# Editing a nanobody against a CGGC domain-containing protein

The target is a CGGC domain-containing protein.

Target sequence: MKKIAILACKMIREQNLCPADAKCLVALSRKEGEFERYKNDDVSILGIMDCGGCEGNKTRAICSLLLFKTQLVALKENIDVLHIGTCMMKFCPRKDDIIAAVKEKAGIEIIEGTHKYAPPTIFGN

Starting nanobody, numbered sequentially: QVQLVESGGGLVQAGGSLRLSCAASGFTVSDKYSAWYRQAPGKEREWVAAISPYDEYTKYADSVKGRFTISRDNAKNTVYLQMNSLKPEDTAVYYCYVVYDELYWGQGTQVTVSA

Folding the sequences together gives this model.
């Protein structure tokens, strides 16, 4: 059983460009995009967190990760992999700084990307 | 082809004003989230201000709140950043950023504020 989480772009969520995080959840359910790596595995998603917003810096993303990990410890859970959402990979001009900072603090595998669906629709258009 | 062209930068004395322009071609900015970022030498890129689709709201970094105003002229397909009460610490290359089907931004415009 692989236990994963997703780090999403707060701006994209707030602008309703990915309502309900549906692109990531649909891609995970179908094991498409970066989730193809789990085709022969059981996978469980434990949460979708965000970067804390554009007005913040990499520190907000680190805080979000640490708070999420603290909550998981309290629930006697952990994650094996953190996926950086495709929304961040495509739309965040600070993605490299955020990813580097998160990777240093994560203590787990980081995968860049989730779904490969195109804006503005859930299903590729 | 999609293009963003920033202009309006320059050298100005502290306390002065500048207006930056970001002219878009190949797509319409009125229904797109748009922002200004800046990067000073040796520093990470910093978010400065943003304007929502259809001008529903604006947001500002604490460091520029009350001094800078982001706006949009849909007839000219242009996003603006009005910068007032400029300080030496505002010295940076300023980048326009627009969210559409992918990330679009320009080459930047230099702003230099002398003491």
């Amino acid at each position: 059983m692989k236990k994963i989480a997703i780090l999403a772009c707060k701006m994209i969520r707030e602008q309703n460009l990915c309502p309900a995080d549906a692109k990531c959840l649909v891609a995970l359910s179908r094991k498409e995009g970066e989730f193809e790596r789990y085709k022969n595995d059981d996978v469980s998603i434990l949460g979708i967190m965000d970067c804390g917003g554009c007005e913040g810096n990499k520190t907000r993303a680190i805080c979000s990760l640490l708070l999420f990990k603290t909550q998981l410890v309290a629930l006697k859970e952990n994650i094996d992999v953190l996926h950086i959402g495709t929304c961040m990979m495509k739309f965040c001009p600070r993605k490299d700084d955020i990813i580097a900072a998160v990777k240093e603090k994560a203590g787990i595998e980081i995968i860049e990307g989730t779904h490969k669906y195109a804006p503005p629709t859930i299903f590729g258009n | 082809q999609v293009q963003l062209v920033e202009s309006g930068g320059g050298l100005v004395q502290a306390g002065g004003s500048l207006r930056l322009s970001c002219a878009a071609s190949g797509f319409t900015v009125s229904d797109k989230y748009s922002a200004w970022y800046r990067q000073a030498p040796g520093k990470e890129r910093e978010w400065v201000a943003a304007i929502s689709p259809y001008d529903e709201y604006t947001k500002y970094a604490d460091s520029v709140k009350g001094r800078f105003t982001i706006s949009r002229d849909n007839a000219k397909n242009t996003v603006y950043l009005q910068m007032n009460s400029l300080k030496p610490e505002d010295t940076a290359v300023y980048y326009c950023y627009v969210v559409y089907d992918e990330l679009y931004w320009g080459q930047g415009t230099q702003v230099t504020v002398s003491a």

All structures and changes in binding described here are computed predictions, not measurements.

## Round 1

The starting nanobody is the first template, and it receives Y97F+E102S in CDR3. Y97 hydrogen-bonds to the backbone of target F91 and rests against target P93, while E102 only grazes F91.

The binder with Y97F+E102S is predicted to underperform the template by a wide margin. It has no reliable placement on the target. Phenylalanine lacks the hydroxyl that makes the backbone bond, a plausible cause, though E102S may contribute.

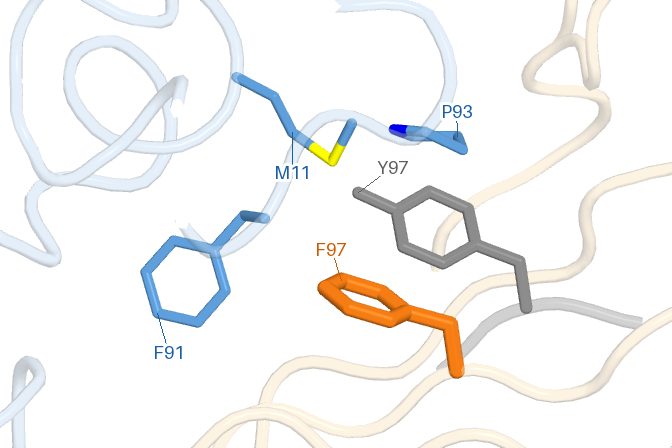
Y97F beside target M11, F91 and P93, with the old side chain gray, the new one orange and target residues blue. Each close-up shows one of several predicted models, with close polar atoms joined by dashes; a bond that most other predictions lack is treated as absent in the text.

## Round 2

E56S removes a negative charge from a CDR2 position that has no lasting contact with the target.

The edit leaves the binder's predicted hold about as it was. Serine makes no steady contact either, suggesting that this charge matters little. The template is unchanged.

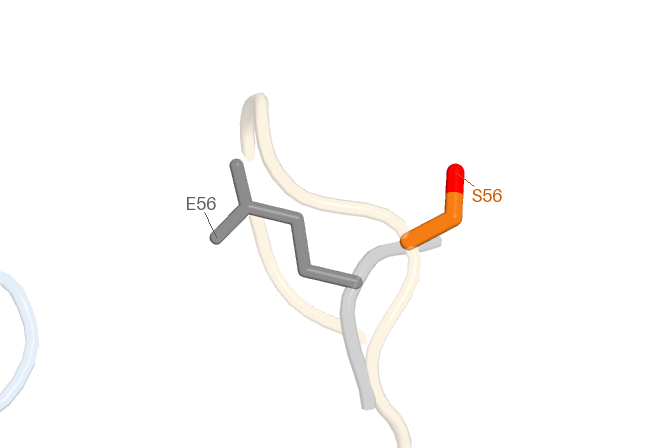
E56S, with no target residue near enough to draw.

## Round 3

Y97F+D101M+E102F makes CDR3 more hydrophobic. Y97 bonds to the backbone of target F91, D101 brushes target K90, F91 and P119, and E102 brushes F91.

This variant is predicted to bind far worse, and its position is uncertain. Losing the hydroxyl could explain this, as could removing two acids near a target lysine.

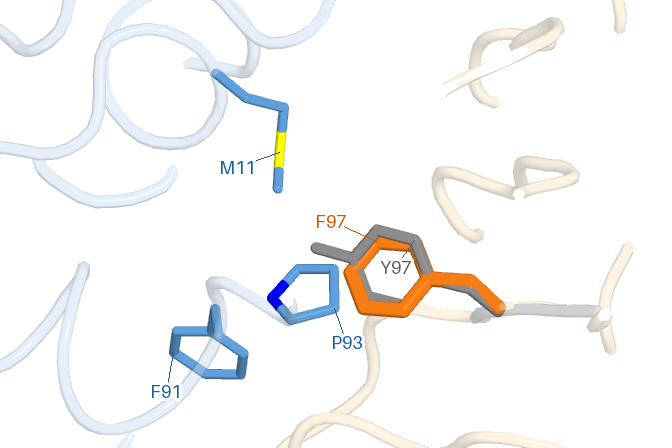
Y97F with target M11, F91 and P93, the variant overlaid on the template's pose.

## Round 4

K32S shortens a CDR1 lysine that makes no steady target contact.

Where K32S is made, predicted affinity drops sharply. No dependable binding arrangement emerges, and the template's contacts do not explain why.

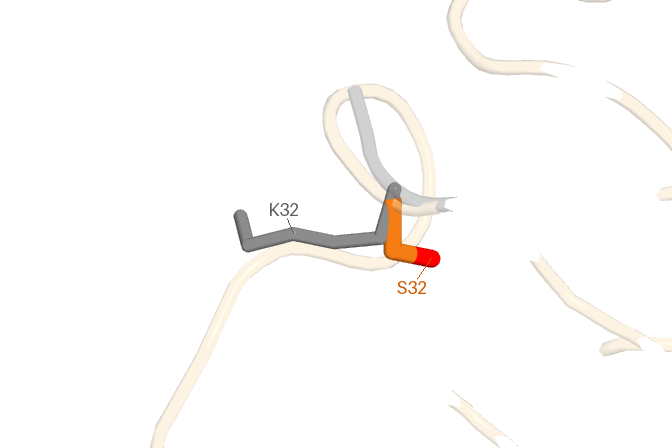
K32S overlaid on the template's pose, with no target residue close enough to show.

## Round 5

K32S+P53K+E56S combines edits in CDR1 and CDR2. P53 lightly touches target Q15, whereas K32 and E56 have no regular partners on the target.

Predicted affinity improves over the template, and this variant replaces it. The backbone of K53 hydrogen-bonds to target Q15, while both serines stay free. Binder K59 and E102 gain salt bridges to target E55 and K90, respectively. Binder E44 loses its bridge to target K58, Y57 its bond to target Q15, and V99 its packing against target M11.

Replacing proline frees a backbone NH and relaxes the loop, which may explain the gain, although P53K is not tested alone. K32S, so damaging by itself, is tolerated in this company.

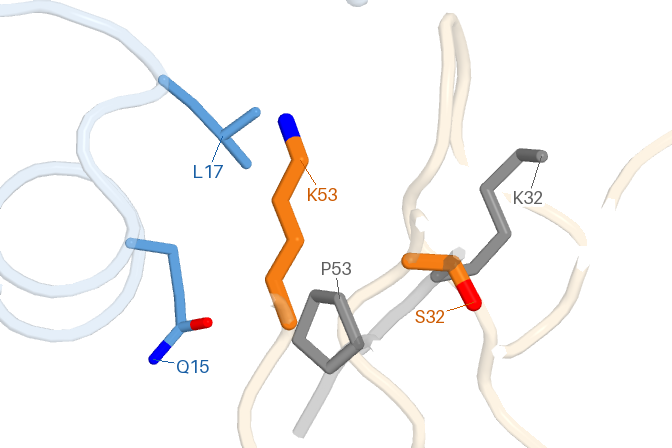
P53K and K32S with target Q15 and L17.

## Round 6

D31V+Y100L places aliphatic side chains in CDR1 and CDR3. D31 has no stable target contact, and Y100 skims target P120.

The binder with D31V+Y100L is predicted to outbind the template and takes its place. V31 makes no steady contact, and L100 only grazes target L17. The new interactions appear in CDR2: K53 packs against target Q15 and bonds to its backbone, and Y57 bonds to target E14. The benefit may therefore be indirect, through how the loops settle, and cannot be assigned to either edit.

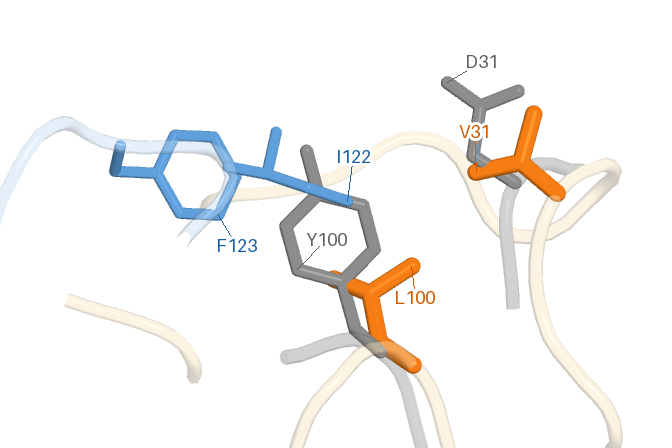
Y100L and D31V with target I122 and F123.

## Round 7

K59E+Y97F alters CDR2 and CDR3. K59 forms salt bridges with target E14 and E55. Y97 lies against target M11 and P93 and bonds to the F91 backbone.

The pair leaves the modelled hold far looser, with no trustworthy pose. Glutamate at 59 would face two acids and probably be repelled, but the missing hydroxyl at 97 is also a suspect.

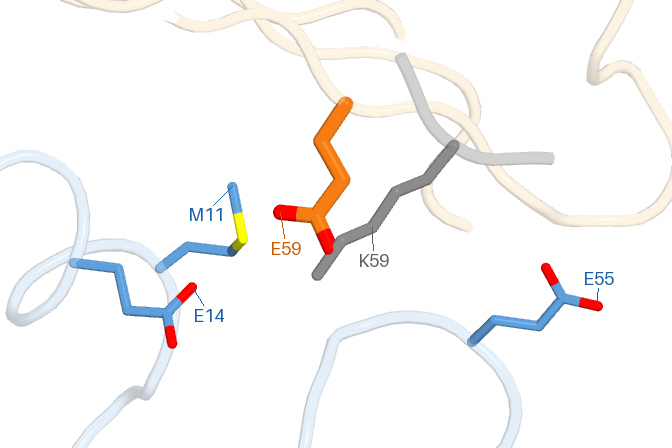
K59E with target M11, E14 and E55.

## Round 8

Y33G+K53S+L100Y changes all three CDRs. Y33 packs against target M11 and Q15, K53 holds Q15 through packing and hydrogen bonds, and L100 brushes target L17.

For this variant, the computed interface binds far worse, and its geometry is unresolved. Glycine would leave a gap where the aromatic ring covers target M11, though the three effects cannot be separated.

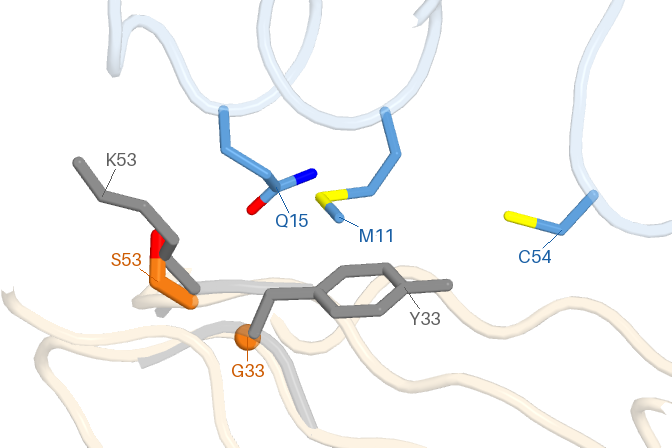
K53S and Y33G with target M11, Q15 and C54, the variant overlaid on the template's pose.

## Round 9

Y97N puts a small amide in place of the CDR3 tyrosine that contacts target M11, P93 and the backbone of F91.

Where Y97N is made, expected affinity falls steeply, and the binder finds no convincing pose. This single edit shows that position 97 matters in its own right. Asparagine can form hydrogen bonds, but probably lacks the reach and packing surface of tyrosine.

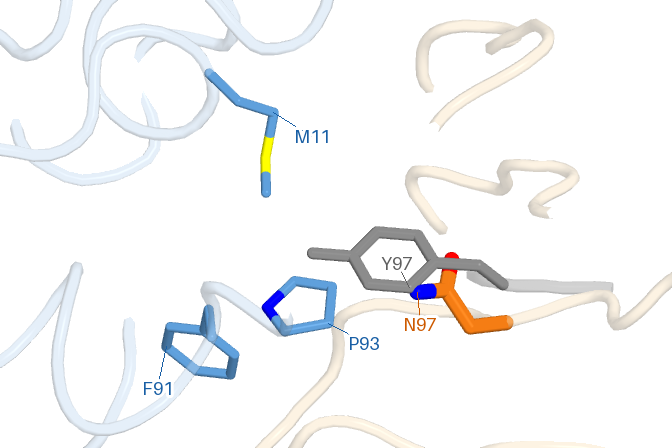
Y97N with target M11, F91 and P93.

## Round 10

S32K+K53P+L100Y restores a starting residue in each CDR. S32 has no steady partner, K53 bonds to target Q15, and L100 just reaches target L17.

Predicted affinity is greatly diminished versus the template. The binder shifts: K32 and Y100 meet the target's terminal N125, and binder Y54 packs against target F123. P53 merely brushes target Q15 and L17, and Y57 is left without hydrogen bonds to target E14 and Q15. Contacts with the target's tail appear to be a poor exchange for those with its helix.

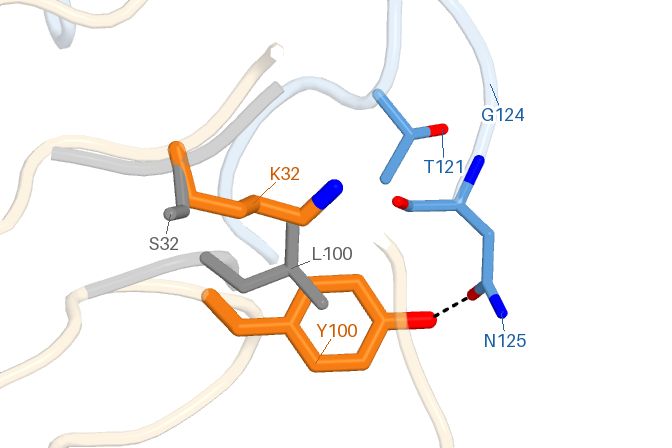
L100Y and S32K with target T121, G124 and N125, the template overlaid on the new pose.

## Round 11

K53Y+K59R+E102N replaces three charged loop residues. K53 engages target Q15, K59 pairs with target E14 and E55, and E102 skims target F91 and P119.

The binder with these edits is predicted to fall far short of the template and cannot be placed with confidence. Tyrosine may crowd target Q15, and arginine, though still positive, may fit the acids differently. Neither explanation is tested separately.

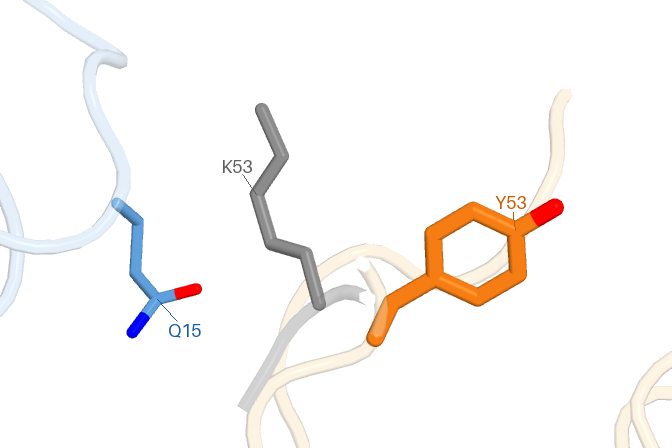
K53Y with target Q15.

## Round 12

S52G removes a small CDR2 side chain next to K53. The serine makes only glancing contact with target Q15.

S52G leaves the predicted hold tighter and joins the template. Glycine itself still hardly touches target Q15, but Y57 now packs against that residue, and D101 against target P119. Extra room or backbone freedom probably lets the neighbouring residues sit closer.

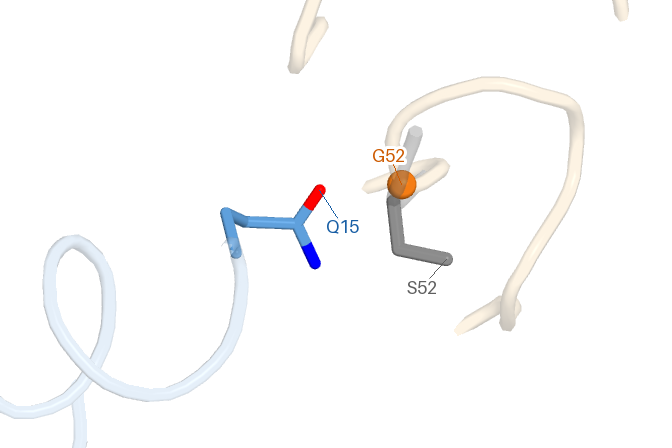
S52G with target Q15.

## Round 13

Y33S+K53P+K59A shortens side chains in CDR1 and CDR2. Y33 covers target M11 and Q15, K53 bonds to Q15, and K59 bridges to target E14.

This variant is expected to bind far worse, and no clear pose emerges. The edits remove a ring, a backbone NH and positive charges facing the same target helix, so any or all could be responsible.

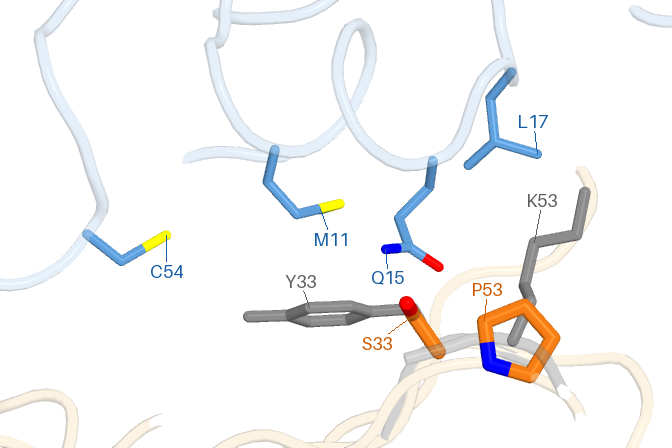
K53P and Y33S with target M11, Q15, L17 and C54, the variant overlaid on the template's pose.

## Round 14

G52L introduces a branched hydrophobic side chain where the CDR2 glycine grazes target Q15.

Where G52L is made, computed affinity drops a long way. Leucine packs against target Q15, but K53 stops doing so, and Y57 loses its hydrogen bonds to target E14 and Q15. Glycine, serine and leucine thus fare progressively worse, suggesting that bulk here displaces more useful contacts.

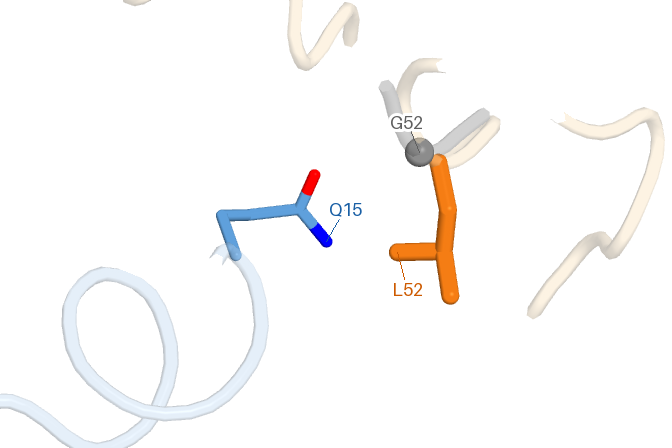
G52L with target Q15.

## Round 15

K53S shortens the CDR2 lysine that lies along target Q15 and bonds to it through both backbone and side chain.

Predicted affinity is diminished versus the template. Serine keeps the bond from its own backbone and makes another to target Q15, but loses the packing and the bond to that residue's backbone. Y97 gains packing against target P93, while D101 loses it against target P119. Lysine's length or charge seems to offer something beyond a free backbone NH.

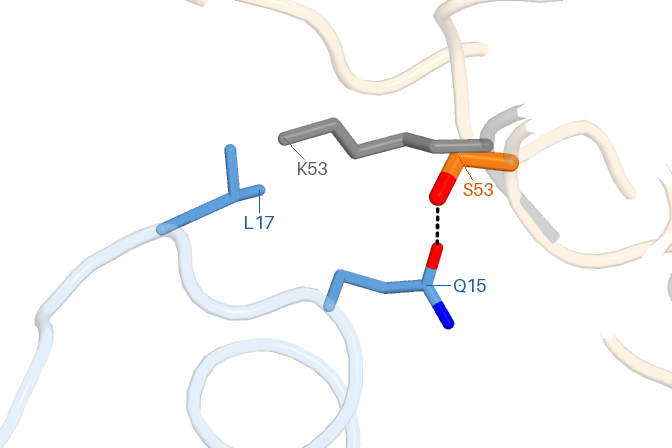
K53S with target Q15 and L17.

## Round 16

Y57F+Y97L+L100M edits CDR2 and CDR3. Y57 hydrogen-bonds to target E14 and Q15, Y97 meets target M11 and the F91 backbone, and L100 brushes target L17.

The binder with these edits is predicted to underperform the template severely, with no reliable pose. Both tyrosine hydroxyls disappear, and hydrophobic replacements probably leave their polar partners unsatisfied, although each edit's share is unknown.

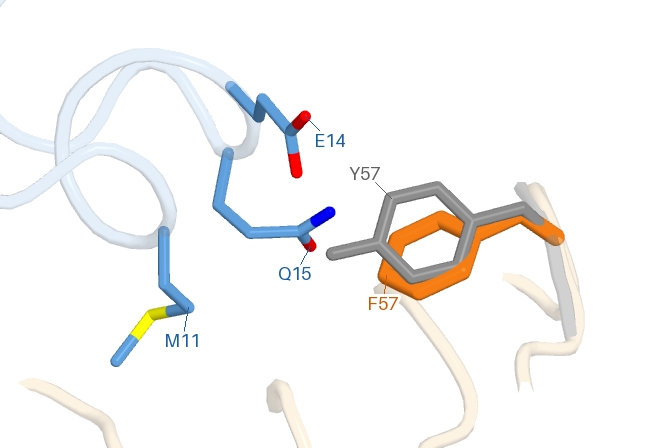
Y57F with target M11, E14 and Q15, the variant overlaid on the template's pose.

## Round 17

S56R+V99I+E102R enlarges side chains in CDR2 and CDR3. S56 skims target Q15, V99 rests on target F91, and E102 forms a salt bridge with target K90.

The edits leave the modelled hold much looser. I99 reaches target M11 as well as F91, and binder E44 gains a bridge to target R94. However, R56 finds no steady partner, R102 loses the bridge, and K53 and Y57 both lose hydrogen bonds to target Q15. Charge reversal near target K90 and a disturbed CDR2 plausibly outweigh the added contacts.

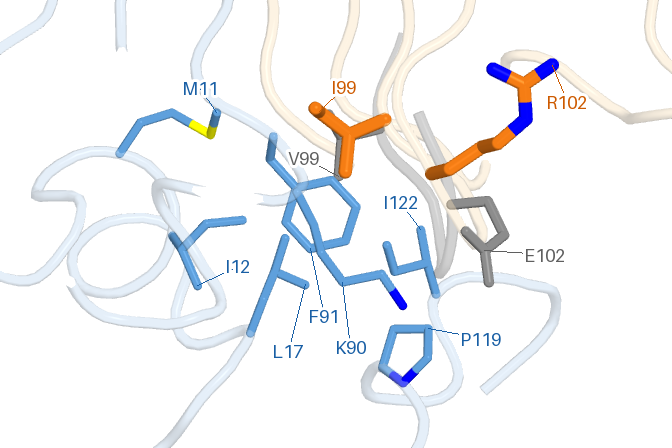
V99I and E102R with target M11, I12, L17, K90, F91, P119 and I122.

## Round 18

Y33W+S56D+D101L changes one residue in each CDR. Y33 sits against target M11 and Q15, S56 grazes Q15, and D101 packs against target P119.

For this variant, the predicted interface binds far worse and has no well-defined arrangement. Tryptophan may be too large for the tyrosine's site, but the other edits could equally be at fault.

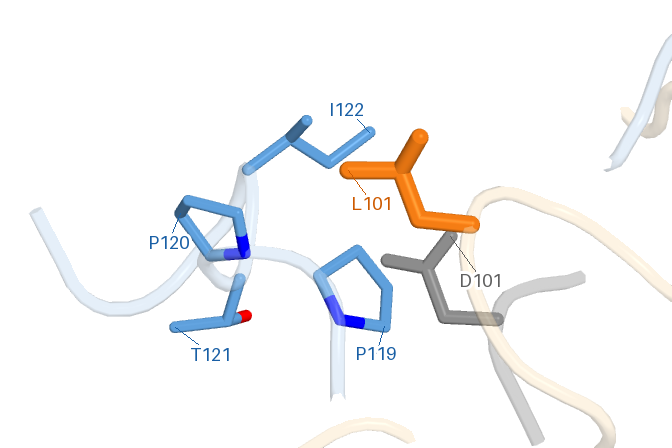
D101L with target P119, P120, T121 and I122.

## The final design and what the target favors

The best design is the template from round 12, which carries D31V+K32S+S52G+P53K+E56S+Y100L. It is predicted to bind far better than the starting nanobody, and its interface is modelled with confidence.

Final sequence: QVQLVESGGGLVQAGGSLRLSCAASGFTVSVSYSAWYRQAPGKEREWVAAIGKYDSYTKYADSVKGRFTISRDNAKNTVYLQMNSLKPEDTAVYYCYVVLDELYWGQGTQVTVSA

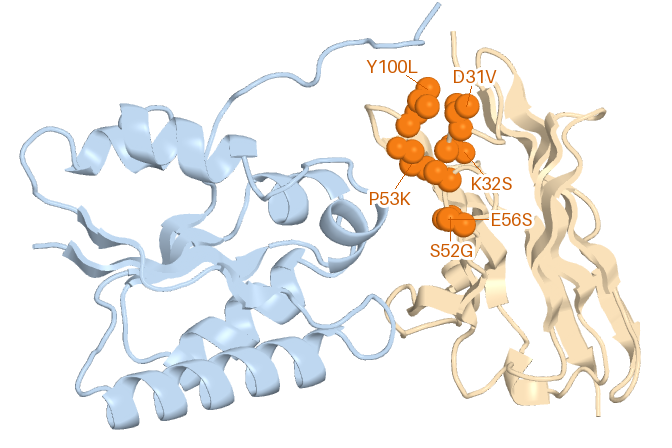
The final complex, with the target pale blue, the binder pale orange and side chains that differ from the start as orange spheres.

The predictions favor a close fit around the target helix bearing M11, E14 and Q15. On the binder, this means glycine at 52 to leave room, lysine at 53 to pack and hydrogen-bond, tyrosines at 33 and 57, and lysine at 59 to pair with target E14. Single edits support the choices at 52 and 53, while the others rest on contacts and combined edits.

At the patch around target K90, F91 and P93, they favor tyrosine at binder position 97, whose hydroxyl reaches the F91 backbone. Hydrophobic V99 and L103 cover target F91, acidic E102 pairs with target K90, and D101 rests on nearby target P119. The binder's framework aromatics, never varied here, add support: Y37 and W105 against target P93, and W47 against target C54 and E55.

The predictions argue against bulk at 52, serine at 53 and replacing Y97. Less directly, they also disfavor proline at 53, charge reversal at 59 or 102, and new contacts gained at the expense of the hydrogen bonds to target E14 and Q15.